# Designing a minibinder against ribonuclease VapC

The target is ribonuclease VapC from Propionibacteriales.

Target sequence: MRTQMTDRVLLDSNVLIAAIDSSRQGHLLARSLIESDPRALSVTGQNLREFLSALTRPTSANGYGAPGDRAVADWAEITSTMEFMDETPGSRQLLTSFVSDGKATGKQVHDANLVAVAVEHGATTLITANRCHFERFAEFIEVEELF

Starting binder: SIEKIDKYFDEMTPKEQVALIMMRIKYYIKYLDDELADEIIDGLKIARDRLKELNEKDKKKLVDKLKPLVERAAEKMPEDKRKEVIKIYEEMKQ

This is the structural model for those sequences.
């Protein structure tokens, strides 16, 4: 069996949200990434939960107020060609070591979890619209900013 | 070429076009060969032209971000192409 030549990439949820929201800075870049990037794009269960939460949250609470079936359809459309990276026993162990080592506190634990999943699946790159949230993890994975 | 393959390129702002070019160049550097070196050169020429459409603050920020990419590309290129990418970068600063 021949080794595939493709970098594996995990996307932060804000990239997926930029892809469905035409008013977002970086919308066309996110669409271009998803549709034309030569790398193997991936998402995880955390991305699914965060995406659905943001889309269905009322607009009064800074959400999109979308009906649930539309939010699920949007997810399916934008991730249809992507790999899904499940949490593993190894990724959970890596996450707890990040926390134990003081590399993530509070809400940062969610960012640490994305990194742990990506690293455990052999992803070379995490792409985010908010690079500053991931700079503390740059020794573990390449962090690429969308915009 | 980047601008011909990406169906959204013509709809992007000049700032977005430069960002897309930078993203693709990062990938091309990893897998550099003669064809991709030419793609980097072509992309940098387009970015140079798009930078002229930006205000000075945005232009300076993007030129600063481009510097390490140009340096990394130049390290991997033969001398004639290395000179070309450096020349294009110097033109961006003008």
């Amino acid at each position: 069996m021949r080794t595939q030549m493709t970098d594996r990439v995990l996307l932060d949820s804000n990239v997926l949200i930029a892809a469905i929201d035409s008013s977002r800075q970086g919308h066309l870049l996110a669409r271009s990434l998803i549709e034309s990037d030569p790398r193997a794009l991936s998402v995880t269960g955390q991305n699914l939960r965060e995406f659905l939460s943001a889309l269905t949250r009322p607009t009064s609470a800074n959400g999109y107020g979308a009906p649930g079936d539309r939010a699920v359809a949007d997810w399916a459309e934008i991730t249809s060609t992507m790999e899904f990276m499940d949490e593993t026993p190894g990724s959970r162990q890596l996450l707890t070591s990040f926390v134990s080592d003081g590399k993530a506190t509070g809400k940062q634990v969610h960012d640490a979890n994305l990194v742990a999943v990506a690293v455990e699946h052999g992803a070379t790159t995490l792409i985010t619209a908010n690079r500053c949230h991931f700079e503390r993890f740059a020794e573990f994975i390449e962090v690429e900013e969308l915009f | 070429s980047i601008e011909k393959i990406d169906k959204y390129f013509d709809e992007m702002t000049p700032k977005e076009q430069v960002a897309l070019i930078m993203m693709r160049i990062k990938y091309y550097i990893k897998y550099l060969d003669d064809e991709l070196a030419d793609e980097i050169i072509d992309g940098l020429k387009i970015a140079r032209d798009r930078l002229k459409e930006l205000n000075e603050k945005d232009k300076k920020k993007l030129v600063d971000k481009l510097k390490p990419l140009v340096e990394r590309a130049a390290e991997k290129m033969p001398e004639d192409k290395r000179k070309e990418v450096i020349k294009i970068y110097e033109e961006m600063k003008q």

The structures and binding effects described here may be plausible, but all are computed rather than measured.

## The N-terminal loop and the middle of helix 1

The first mutant has tyrosine in place of Lys7 and isoleucine in place of Met23. Lys7, in the binder's N-terminal loop, forms a salt bridge with target Glu35, while Met23, in helix 1, grazes target Leu33, Asp37, Arg39, Glu144 and Leu146. The mutant is predicted to bind much worse than the starting design, which remains the incumbent. No reliable bound arrangement emerges. Tyrosine cannot keep the salt bridge, but either edit could be responsible.

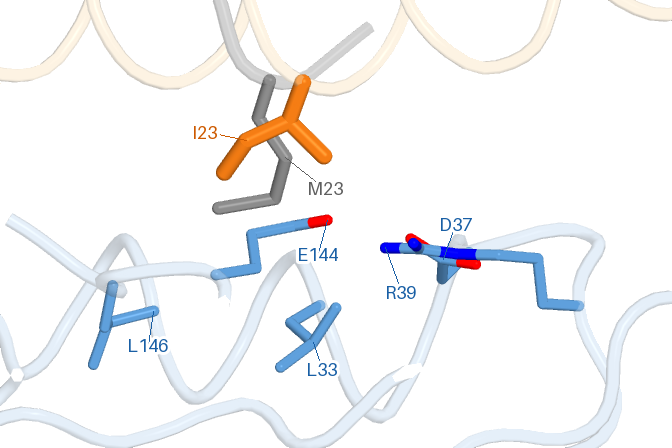
Isoleucine in place of Met23 near target Leu33, Asp37, Arg39, Glu144 and Leu146, with the old side chain gray, the new one orange and target residues blue. Only one of the repeated predictions is pictured each time, with dashes for its possible hydrogen bonds; only those that persist from model to model count as bonds in the text.

Tyrosine in place of Lys7 is next paired with isoleucine in place of Leu20, a helix 1 residue that brushes target Leu29 and Ser32. This pair is also predicted to diminish binding sharply, and the binder's placement is uncertain. Suspicion falls on the shared loss of the bridge to target Glu35, although the tyrosine is never tested alone.

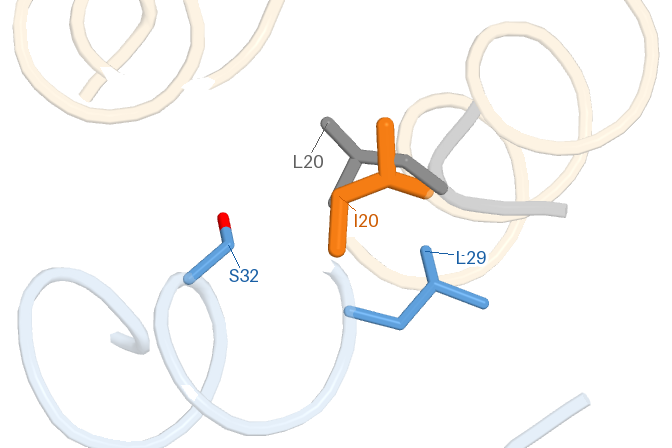
Isoleucine in place of Leu20, beside target Leu29 and Ser32.

Serine in place of Arg24 shortens a helix 1 side chain that hydrogen-bonds to target Ser32. The mutant is predicted to bind worse. It yields no trustworthy complex, but serine probably lacks the reach, and certainly the positive charge, to suit a surface that includes target Asp37.

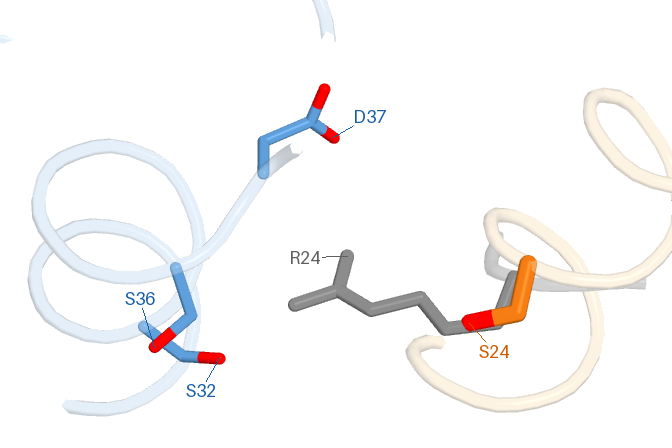
Serine in place of Arg24, with target Ser32, Ser36 and Asp37.

The next mutant combines serine in place of Asp6 with arginine in place of Lys26. In the loop, Asp6 hydrogen-bonds to target Ser32; on helix 1, Lys26 only just reaches target Glu144. Together the edits are predicted to boost binding, and both pass into the new incumbent.

Ser6 keeps the hydrogen bond, while Arg26 lies against target Glu144 and forms a salt bridge with it. Elsewhere, binder Ile5 gains a backbone hydrogen bond to target Ser36 and binder Lys65 pairs with target Glu145, though binder Arg24 releases target Ser32. Arginine's long reach toward an acidic patch is an attractive explanation, but the two edits cannot be separated.

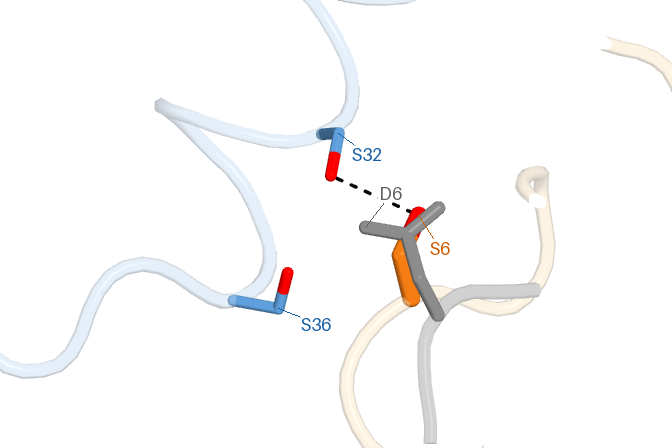
Serine in place of Asp6, with target Ser32 and Ser36.

Glycine in place of Ile5 removes the side chain from the loop residue whose backbone now bonds to target Ser36. This is predicted to diminish binding, so isoleucine stays. The backbone bond survives, but binder Tyr27 loses contact with target Met5. Glycine may loosen the loop, although the local contacts do not explain the result.

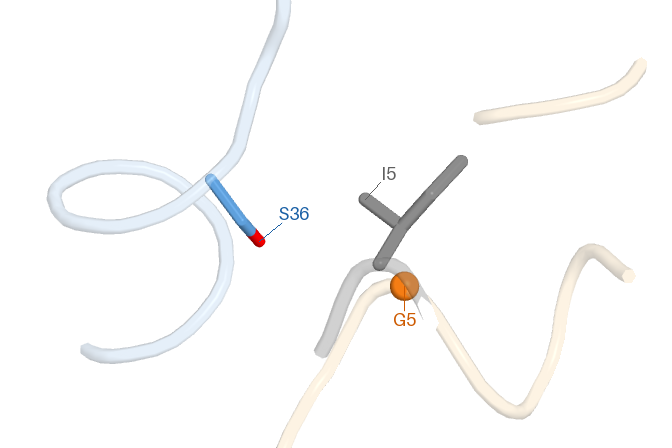
Glycine in place of Ile5, beside target Ser36.

## Charged residues at either end of helix 1

Glutamate in place of Lys30 reverses the charge of a binder residue that rests against target Asp7 in a salt bridge. The mutant is predicted to bind far worse, with no well-defined way of docking. The likely cause is that an attraction has become a repulsion between carboxylates.

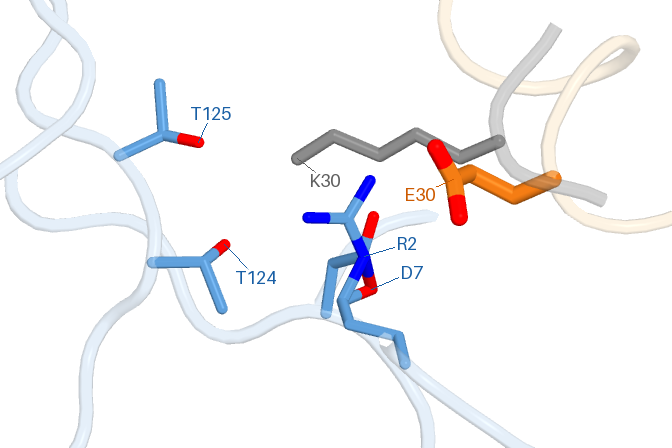
Glutamate in place of Lys30, with target Arg2, Asp7, Thr124 and Thr125.

Near the start of the helix, methionine in place of Glu16 changes a side chain that lies against target Leu29 and Phe147. The edit is predicted to diminish binding greatly, and the complex cannot be modelled with confidence. Those hydrophobic neighbours might seem to invite methionine, so the result suggests that the carboxylate has a role of its own.

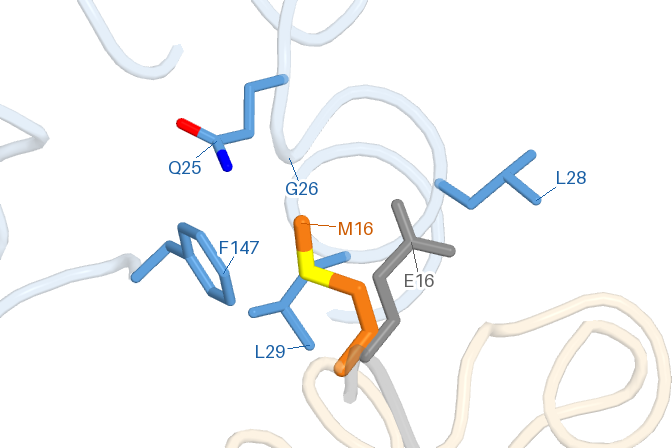
Methionine in place of Glu16, with target Gln25, Gly26, Leu28, Leu29 and Phe147.

Serine in place of Glu16 offers the same target residues, Leu29 and Phe147, a small polar group. This mutant too is predicted to bind much worse and has no dependable placement. Since neither length nor polarity alone suffices, the position may need glutamate's combination of reach and charge.

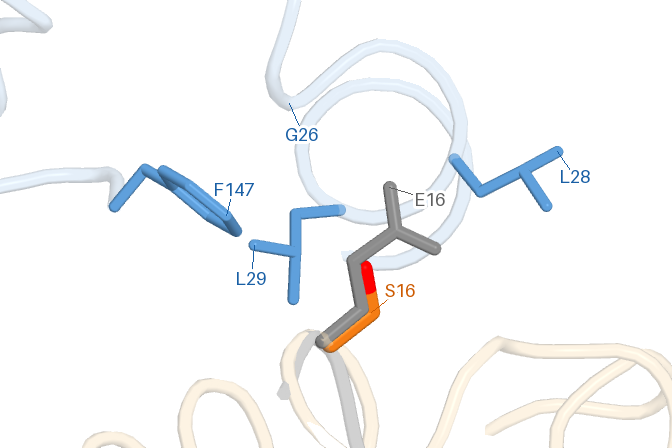
Serine in place of Glu16, laid onto the earlier design's pose, with target Gly26, Leu28, Leu29 and Phe147.

## The loops flanking helix 1

Lysine in place of Tyr8 alters a loop residue that nestles among target Leu28, Arg31, Ser32 and Glu35 and hydrogen-bonds to that glutamate. The mutant is predicted to bind far worse, and no convincing complex forms. Lysine could in principle pair with target Glu35, but it probably cannot replace a broad ring lying across the target helix.

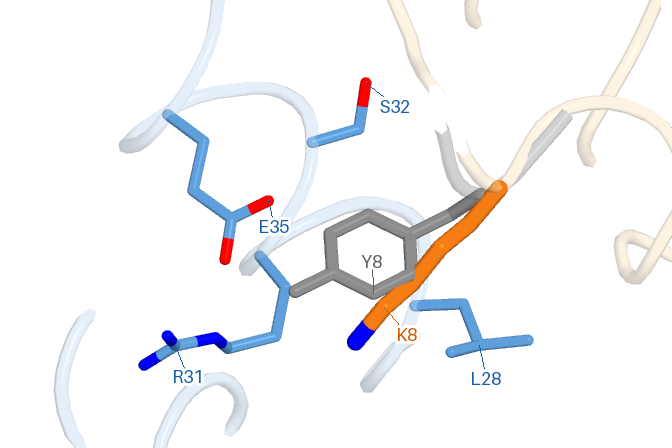
Lysine in place of Tyr8, with target Leu28, Arg31, Ser32 and Glu35.

In the loop after helix 1, proline goes in place of binder Leu32, which makes no lasting contact with the target. The result is predicted to bind better and becomes the incumbent. Pro32 makes no lasting contact either, yet the interface shifts. Binder Glu16 now meets target Gly26 and hydrogen-bonds to its backbone, while binder Met23 gains the contact with target Leu29 that binder Ala19 loses. Binder Ile5 and Tyr27 let go of target Ser36 and Met5, respectively. Any benefit is presumably indirect, perhaps through a stiffer loop.

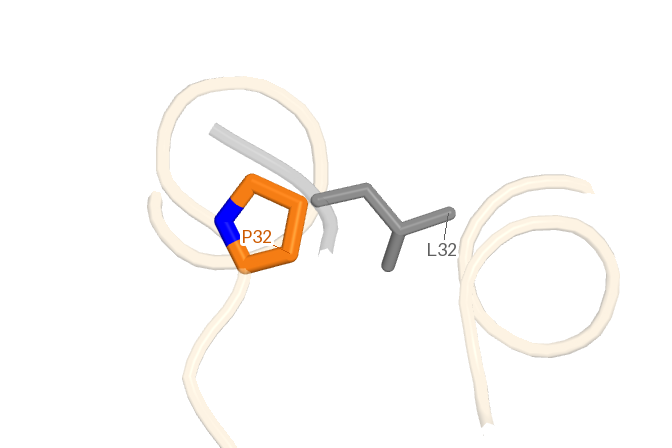
Proline in place of binder Leu32, with no target residue close enough to draw.

## Helix 1 and the target's C-terminal stretch

The next mutant carries asparagine in place of Arg24 and glutamate in place of Arg26. In the incumbent, Arg24 hydrogen-bonds to target Ser36 and forms a salt bridge with target Asp37, while Arg26 leans on target Glu144. The pair is predicted to diminish binding severely. Asn24 has no persistent partner, and Glu26 sits near the like charges of target Glu142 and Glu144. Binder Leu20 and Met23 also slip off target Leu29. Lost attraction and new repulsion could both contribute.

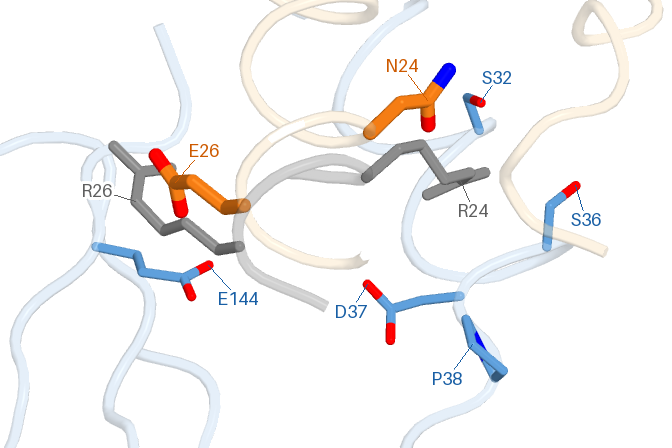
Asparagine in place of Arg24 and glutamate in place of Arg26, with target Ser32, Ser36, Asp37, Pro38 and Glu144.

Lysine in place of Ala19 lengthens a helix 1 side chain that lightly contacts target Leu29 and Leu146. This mutant is predicted to bind much worse. Lys19 does reach target Leu29 and Phe147, and some polar contacts appear elsewhere, but binder Glu16 loses its hold on target Gly26 and binder Tyr8 leaves target Ser32. The added bulk may disturb how the helix sits.

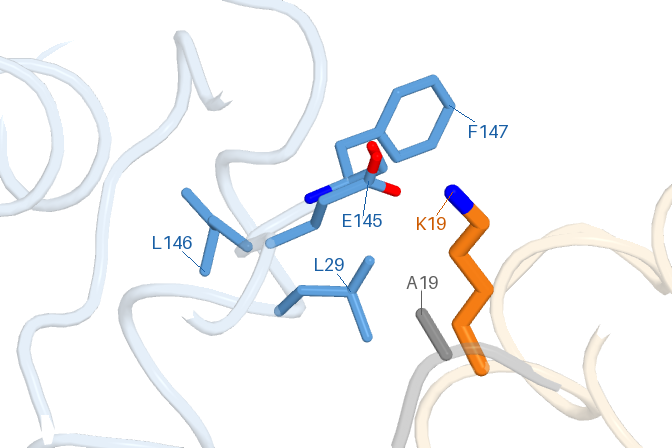
Lysine in place of Ala19, with target Leu29, Glu145, Leu146 and Phe147.

One helical turn earlier, serine in place of Lys15 trims a side chain resting on target Phe147. The edit is predicted to boost binding and is carried into the new incumbent. Ser15 still touches that ring, and binder Ala19 now joins it. Binder Tyr8 gains a hydrogen bond to target Arg31, and binder Met23 trades target Leu146 for Leu33. Binder Glu16 leaves the ring, and binder Arg24 loses its bond to target Ser36. A smaller residue may let the helix settle more comfortably.

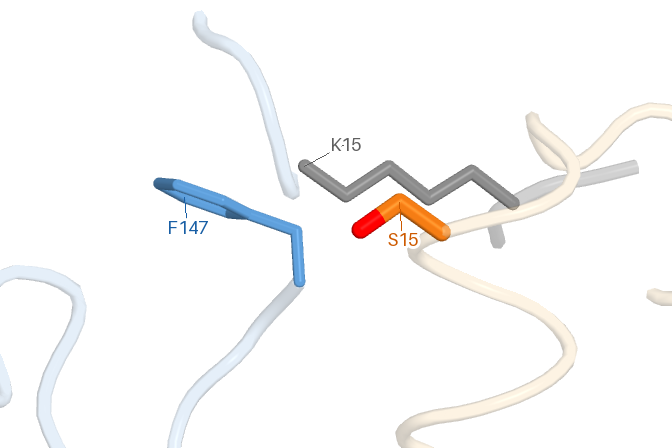
Serine in place of Lys15, beside target Phe147.

Another mutant puts methionine in place of Glu11, a loop residue that skims target Leu28, and isoleucine in place of Ala19, now against target Phe147. It is predicted to bind far worse. Met11 contacts target Leu28 and Ile19 contacts target Leu29 and Phe147, but binder Ser15 leaves the ring and binder Glu16 loses its bond to the target Gly26 backbone. The resemblance to the Lys19 mutant suggests crowding at position 19, although Met11 may share the blame.

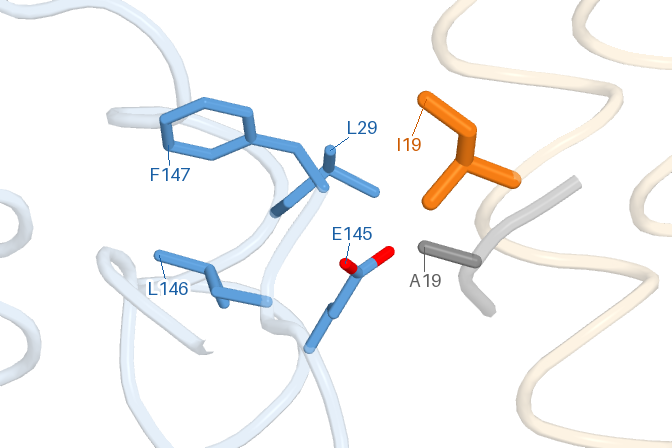
Isoleucine in place of Ala19, with target Leu29, Glu145, Leu146 and Phe147.

Alanine in place of Ser15 removes just the hydroxyl from a residue touching target Phe147. This is predicted to diminish binding greatly, so serine stays. Ala15 keeps the contact, but binder Ala19 shifts from target Phe147 to Leu29, binder Met23 leaves that leucine, and binder Glu16 rests on target Phe147 instead of Gly26. With serine favored over both lysine and alanine, the site seems to prefer something small and polar, though no hydrogen bond from Ser15 to the target explains why.

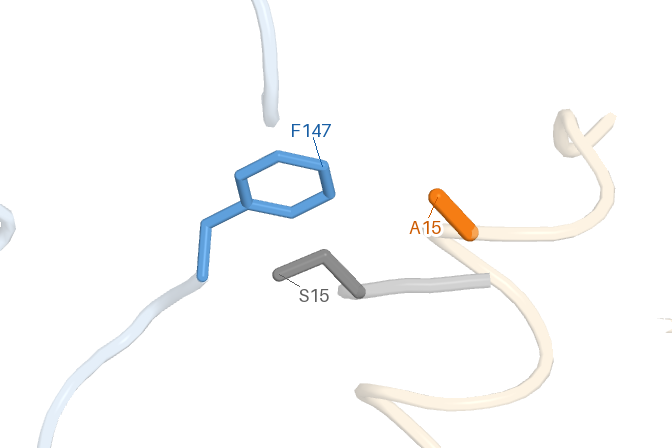
Alanine in place of Ser15, beside target Phe147.

## The interface as a whole

The best design overall carries serine in place of Asp6, serine in place of Lys15, arginine in place of Lys26 and proline in place of Leu32. It is predicted to bind far better than the start, with a confidently modelled interface.

Final binder: SIEKISKYFDEMTPSEQVALIMMRIRYYIKYPDDELADEIIDGLKIARDRLKELNEKDKKKLVDKLKPLVERAAEKMPEDKRKEVIKIYEEMKQ

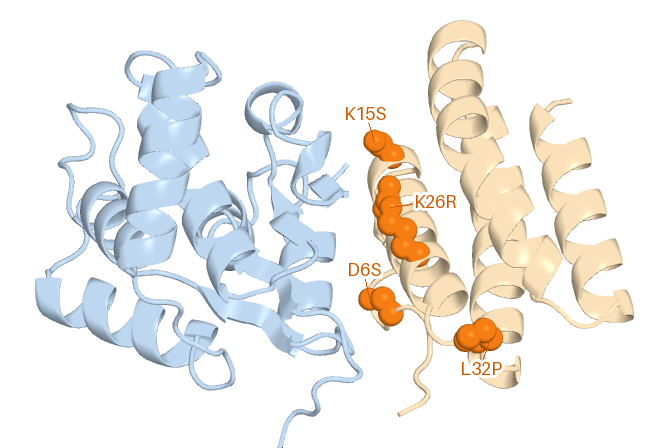
The whole final complex, with the target pale blue, the binder pale orange and the side chains that differ from the start as orange spheres.

The predictions favor a binder that covers the target helix from Leu28 to Glu35. An aromatic residue able to hydrogen-bond suits binder position 8, where tyrosine engages target Arg31 and Glu35. The hydrophobic binder residues Met12, Leu20 and Met23 gather around target Leu29, while binder Ser6 bonds to target Ser32 and binder Glu16 to the backbone of target Gly26.

Around this core, they favor long, positively charged binder side chains facing the target's acids: Lys7 with target Glu35, Arg24 with target Asp37, Arg26 with target Glu142 and Glu144, and Lys30 with target Asp7. Beside target Phe147 they prefer small residues, serine at binder position 15 and alanine at 19, and proline suits the loop at 32. The edits they disfavor include acids facing the target's acids, loss of binder Tyr8 or Glu16, glycine at position 5, and extra bulk at position 19, even when that bulk makes new contacts.